# Minibinder mutations against a putative Flavobacteriaceae transcriptional regulator

The target is a putative transcriptional regulator from Flavobacteriaceae.

Target sequence: MKIKDDFLKEIGIKISEFRESKKQKQSDLSFLTGIEKSEISRYEQGKINLTMTTLLKFSNALDVHPRDFFDFEFDLSKYQIDGSEI

Starting binder sequence: MSPAMMKAFNKAFKRQLKVVVDEFVEGVKNGGITEEQLEMGVDDYFRLRALRRALKIVAELFS

Backbone model:
Amino acid sequence: MKIKDDFLKEIGIKISEFRESKKQKQSDLSFLTGIEKSEISRYEQGKINLTMTTLLKFSNALDVHPRDFFDFEFDLSKYQIDGSEI
Amino acid sequence: MSPAMMKAFNKAFKRQLKVVVDEFVEGVKNGGITEEQLEMGVDDYFRLRALRRALKIVAELFS
């Protein structure tokens, strides 16, 4: 099953939403996580597959539970599915 | 997949995604997560695990 992946984009949206809710700039999040500002922008745009370690860094910096990054609606119809992947 | 099965899947996937993340967090606290797992992408770890669980739930529900 081949899934066309908007998953990382949804997570990036959550990172941005939580950062903005705390009235932080990307540079503030960069400082708190130790991640370069340009990469913060890429994570928020869903352009990088964040590691489990990086997820924990965001969770700690933004003072949210890691599961909170996954509180979005997932719609399977947005993805192409075939038998080759799962 | 029927529209009813798709709706059930979307609901199950959202629920299972949170469950899988919670299990990971408990594993970190208990020392049950390897360094190799920490270097995995969230896509490769959470999405695939939640997908498999949701498909199983839907398959059992409509069997």

All structures and binding outcomes here are computed predictions, not measurements.

## V42F

Q: What is V42F predicted to do to target engagement?

A: Probably weaken it greatly. In helix 3, binder V42 nestles against target L50, M52 and L55. Phenylalanine keeps the backbone hydrogen bond to target L50 but trades M52 and L55 for F7, L8, I11 and F70. The ring may be too bulky to sit as valine does. The starting design remains the baseline.

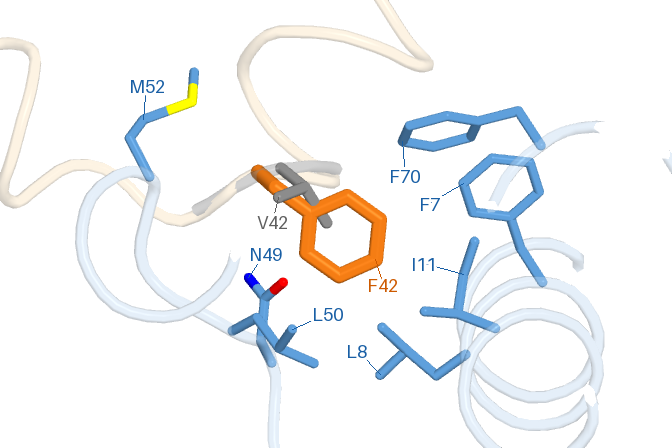
V42F beside target F7, I11, L50 and F70, with the old side chain gray, the new one orange and target residues blue. Dashes in these pictures mark polar contacts in a single prediction; the description keeps to bonds found in a majority of the models.

## D44E

Q: I'm curious: does D44E hold the target more firmly than the baseline does?

A: Yes, far more firmly, by prediction. Binder D44, in helix 3, only grazes target N49. Glutamate hydrogen-bonds to it and forms a salt bridge with target K4, while binder D43 adds a backbone hydrogen bond to N49. The charge is unchanged, so the extra reach probably matters. D44E joins the baseline.

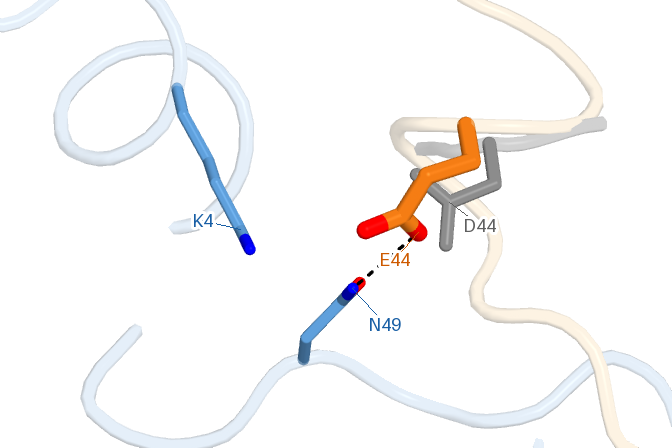
D44E with target K4 and N49.

## V21M/L38S

Q: Does V21M/L38S make the binder stickier?

A: No, it is predicted to be much less sticky. In helix 1, binder M21 still touches target R67 and F70 but loses P66. In helix 2, binder S38 keeps its backbone bonding to target T53 but not M52. Binder E44 also loses its links to target K4 and N49. Either mutation could be unsettling the fit, and neither is kept.

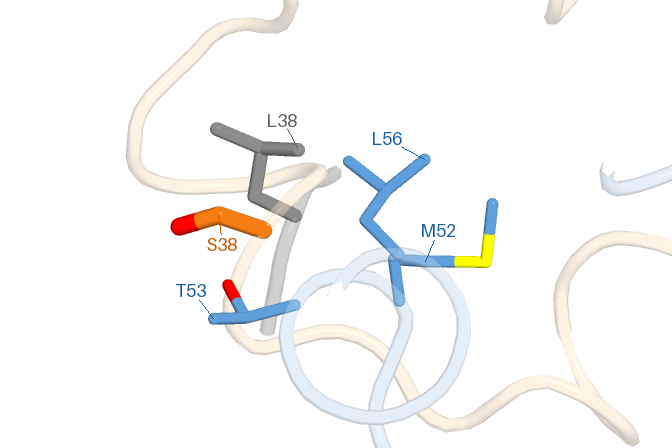
L38S with target M52, T53 and L56.

## R47K

Q: How should R47K affect engagement?

A: Weaker engagement is expected. Binder R47, in helix 3, lies against target I3 and F7 and forms a salt bridge with E85. Lysine keeps F7, loses I3 and pairs with target D5 instead. Binder D43 also loses its contacts with target K4 and N49. Positive charge alone seems insufficient to replace arginine's longer, broader side chain, so R47 stays.

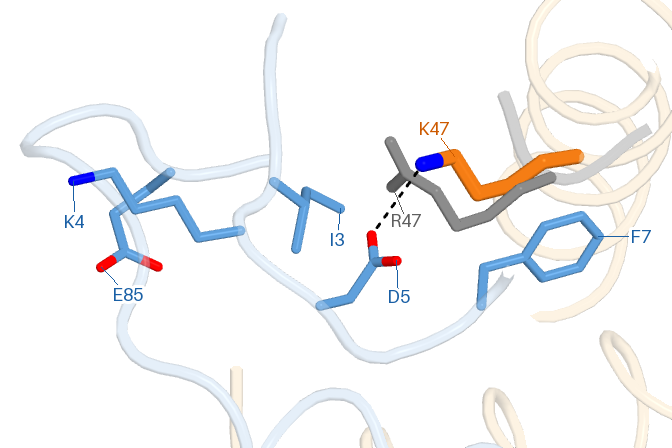
R47K with target I3, D5, F7 and E85.

## F13M/K18R

Q: Would F13M/K18R leave the target more firmly bound?

A: No, less firmly, the model predicts. Both mutations are in helix 1. Binder F13 touches target F74 and L76, whereas methionine reaches only F74. Binder K18 forms a salt bridge with target D71, whereas arginine ends up near the positively charged target R67. Reduced packing and repulsion could both contribute. The baseline stands.

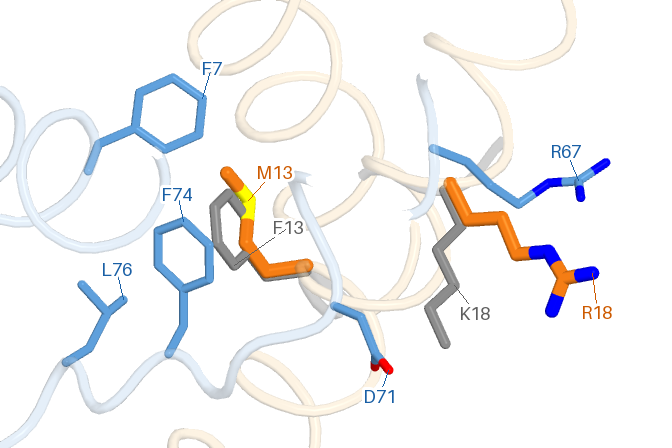
F13M/K18R with target R67, D71, F74 and L76.

## L17M/D22M

Q: Is the binder stickier with L17M/D22M?

A: No, it is modelled as less sticky. In helix 1, binder M17 meets target F7 and F70, as leucine does. Binder D22, however, gives up its salt bridge with target R67 for a glancing methionine contact, and binder V21 loses target P66. The missing charge pair is a plausible cause, though this design does not isolate it. Both mutations are dropped.

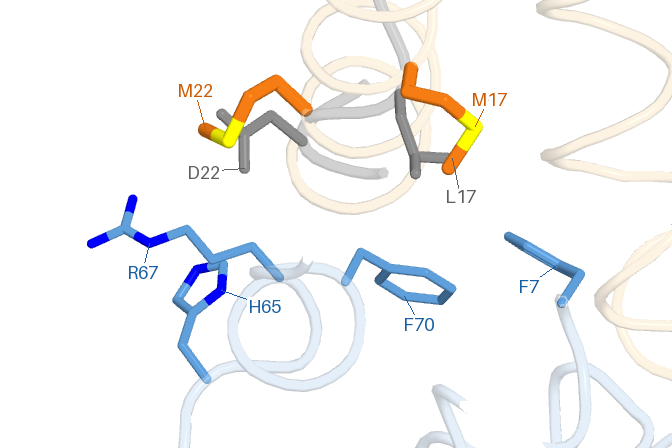
L17M/D22M with target F7, R67 and F70.

## F9L/L48K

Q: What consequence would you predict for F9L/L48K?

A: Stronger engagement is predicted. Binder position 9, in helix 1, touches target L76 with either side chain. In helix 3, binder K48 keeps leucine's contact with target E85, adds I86 and hydrogen-bonds to the S84 backbone. Binder R47 also gains a bond to the E85 backbone. A long side chain with a polar tip may suit the target's C-terminal end, but the pair shares the credit. Both join D44E in the baseline.

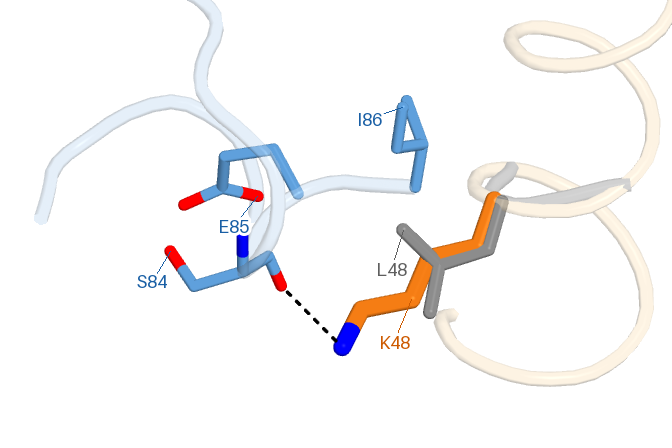
L48K with target S84, E85 and I86.

## V42F on the F9L/D44E/L48K baseline

Q: I wonder whether V42F gives a firmer hold in this setting. Does it?

A: No, the computed hold is far less firm. Binder F42 again loses target M52 and reaches F7, I11 and F70, this time retaining target L55 and adding a backbone hydrogen bond to N49. Binder E44 loses its salt bridge with target K4. Extra contacts apparently cannot make up for an oversized side chain. Valine stays.

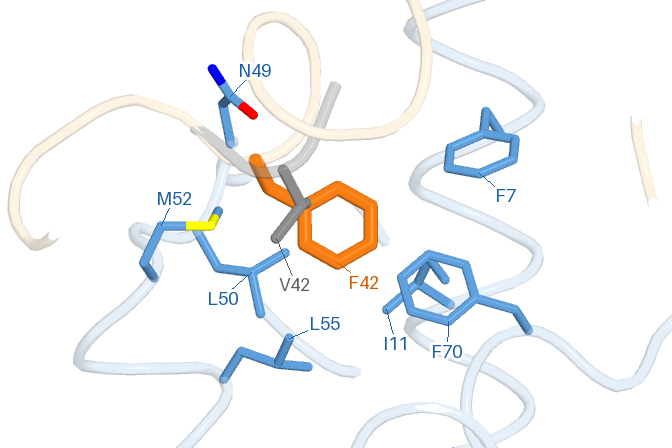
V42F with target F7, I11, L50, L55 and F70.

## L17M/L38I

Q: Does L17M/L38I make for a stickier binder?

A: No, a less sticky one is predicted. Binder M17 retains target F7 and F70. Binder I38, like serine earlier, keeps its backbone bonding to target T53 but loses the bond to M52. Leucine may help position this stretch of backbone, although neither replacement is tested alone. The baseline is unchanged.

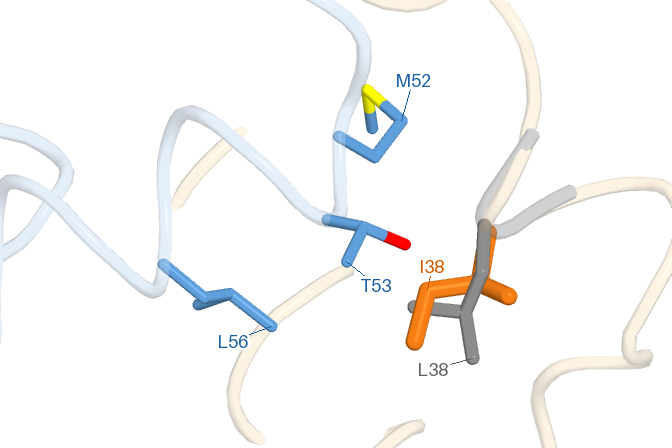
L38I with target M52, T53 and L56.

## L55V

Q: What should binder mutation L55V do to engagement?

A: Little or no change is predicted. Binder L55, in helix 3, rests against target I86, while the shorter valine has no lasting target contact. Binder K48 also loses I86, but binder L51 picks up target E85. This leucine's contact looks dispensable, though with no clear gain the mutation is not kept.

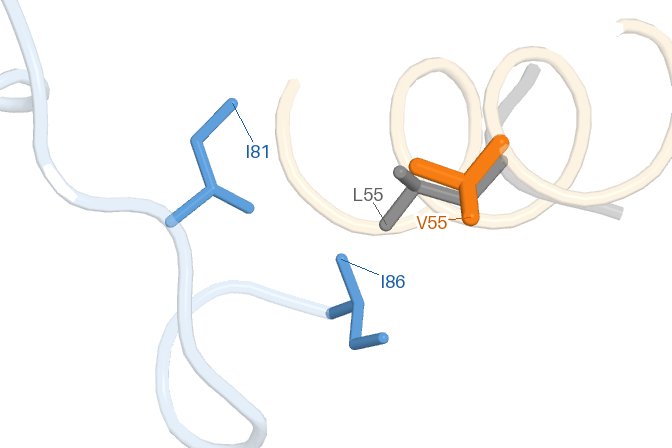
L55V with target I81 and I86.

## G41M

Q: Would you expect G41M to hold the target more firmly than the baseline?

A: No, far less firmly, according to the prediction. Binder G41 sits in the loop before helix 3, brushing target N49, L50, T51 and M52. The mutant cannot be placed reliably on the target, so its contacts offer no explanation. The loop may need glycine's small size or backbone freedom. G41 stays.

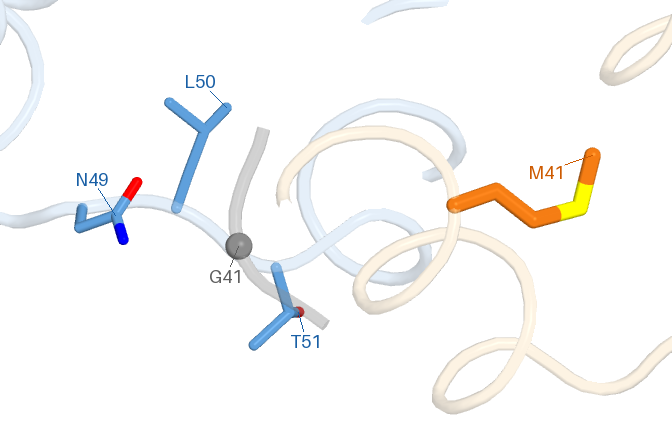
G41M laid onto the baseline's pose, with target N49, L50 and T51.

## F13N/K48N

Q: Does F13N/K48N increase stickiness?

A: No, predicted stickiness falls. Binder N13 keeps target L76 but loses F74, and binder N48 loses lysine's contacts with target S84, E85 and I86. Binder R47 also gives up its salt bridge and hydrogen bond to E85. Asparagine may be too polar for the first site and too short for the second. Neither mutation carries forward.

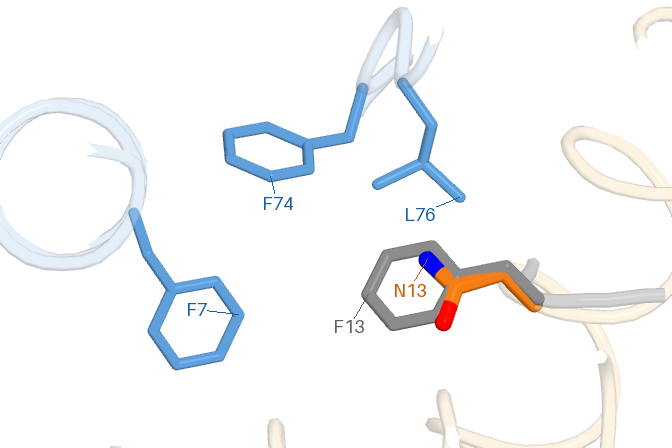
F13N with target F7, F74 and L76.

## F46V

Q: What is the likely effect of F46V on engagement?

A: Stronger engagement, the model suggests. Binder F46, in helix 3, touches target M52, L55 and F70, and valine keeps M52 and F70. Elsewhere, binder F13 gains target F7, binder K14 pairs with target D71, and the binder V42 backbone bonds to target N49. Binder E44 loses its salt bridge with target K4, and binder L55 loses target I86. The smaller side chain may let the whole binder settle more comfortably. F46V enters the baseline.

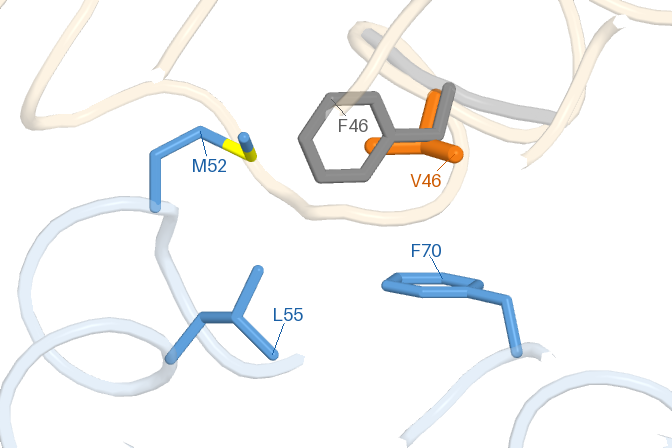
F46V with target M52, L55 and F70.

## L17A

Q: I'm curious about L17A: is the target bound more firmly?

A: No, about as firmly, by prediction. Binder L17 touches target F7 and F70, and alanine retains only F70. Meanwhile, binder K14 gains packing against target D71 and F72, and binder K18 against target R67, which may offset the loss. The baseline keeps leucine.

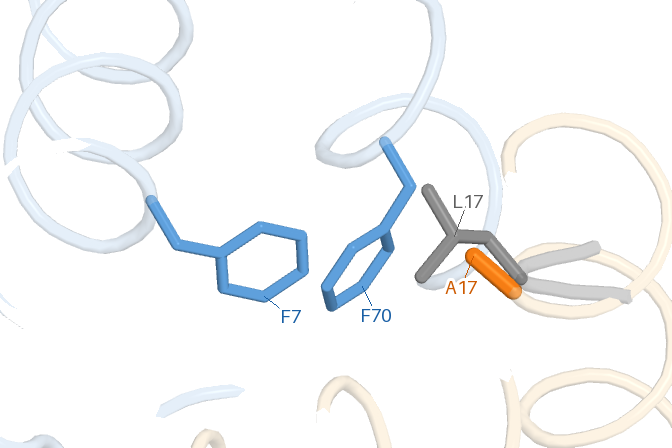
L17A with target F7 and F70.

## L9V/E39A

Q: Is the L9V/E39A design stickier?

A: No, it is expected to be about equally sticky. Shortening binder L9 leaves only a faint contact with target L76. Binder E39, in helix 2, merely skims target T51 and T53, and alanine skims just T51. Binder K14 loses its salt bridge with target D71. Together these changes seem to cost little, and the baseline stays as it is.

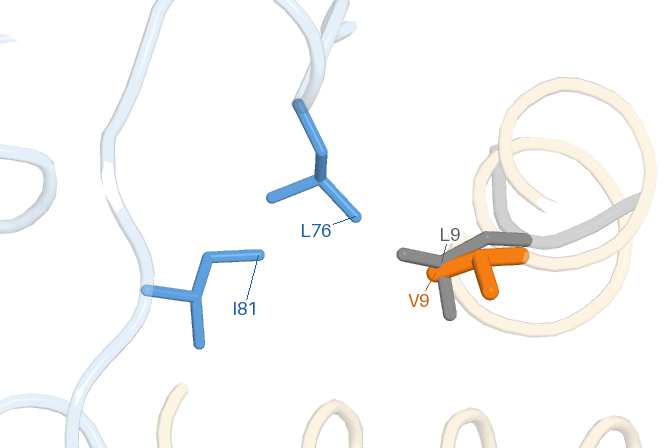
L9V with target L76 and I81.

## K18E/V25K

Q: What would you predict for engagement with K18E/V25K?

A: Essentially no change is predicted. Reversing the charge of binder K18 removes its salt bridge with target D71. Further along helix 1, binder K25 lies against target H65 and P66 as valine does, presumably using its hydrocarbon stem. Binder L55 regains target I86. The lost salt bridge appears expendable in this combination, but neither mutation is adopted.

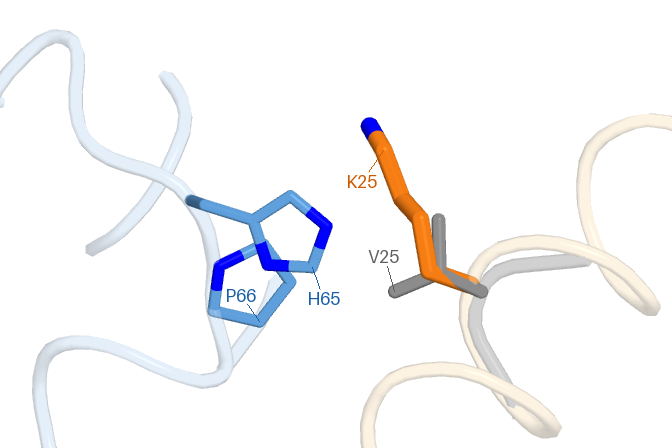
V25K with target H65 and P66.

## F9L/D44E/F46V/L48K

The best design overall carries these four mutations. It is predicted to bind far better than the start, with a confidently modelled interface.

Final binder sequence: MSPAMMKALNKAFKRQLKVVVDEFVEGVKNGGITEEQLEMGVDEYVRKRALRRALKIVAELFS

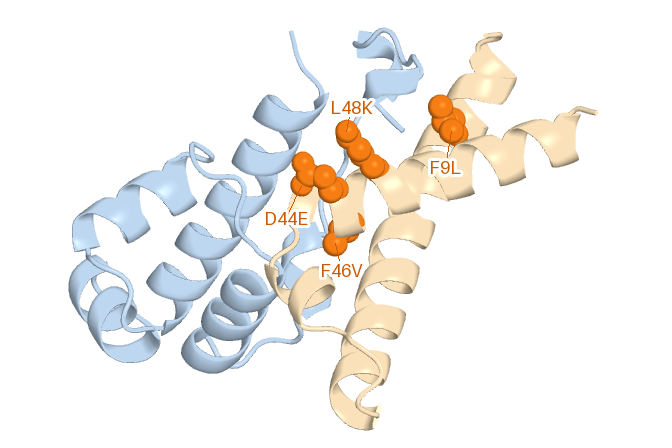
The final complex, with the target pale blue, the binder pale orange and side chains that differ from the start as orange spheres.

## What this target wants from a binder

The predictions favor a hydrophobic face edged with well-placed polar groups. In helix 1, binder F13 supplies an aromatic ring for target F7, F74 and L76, while compact binder V21 meets target P66, R67 and F70. Acidic binder D22 complements target R67. The evidence for all three comes from paired mutations.

Around the loop before helix 3, binder L38, M40 and V42 make backbone hydrogen bonds to the target stretch from N49 to T53. The favored binder has leucine at 38, glycine at 41 and small hydrophobic valines at 42 and 46.

Helix 3 also appears to benefit from long charged side chains: glutamate at 44 for target N49, arginine at 47 for target E85, and lysine at 48, introduced alongside F9L, for target S84 to I86.

Binder positions 9, 17, 18, 25, 39 and 55 each tolerate at least one substitution, some only tested in pairs. The predictions argue against bulk at binder positions 41 and 42 and lysine at 47, and against combinations that remove the ring at 13, remove the acid at 22 or disturb the backbone bonding at 38.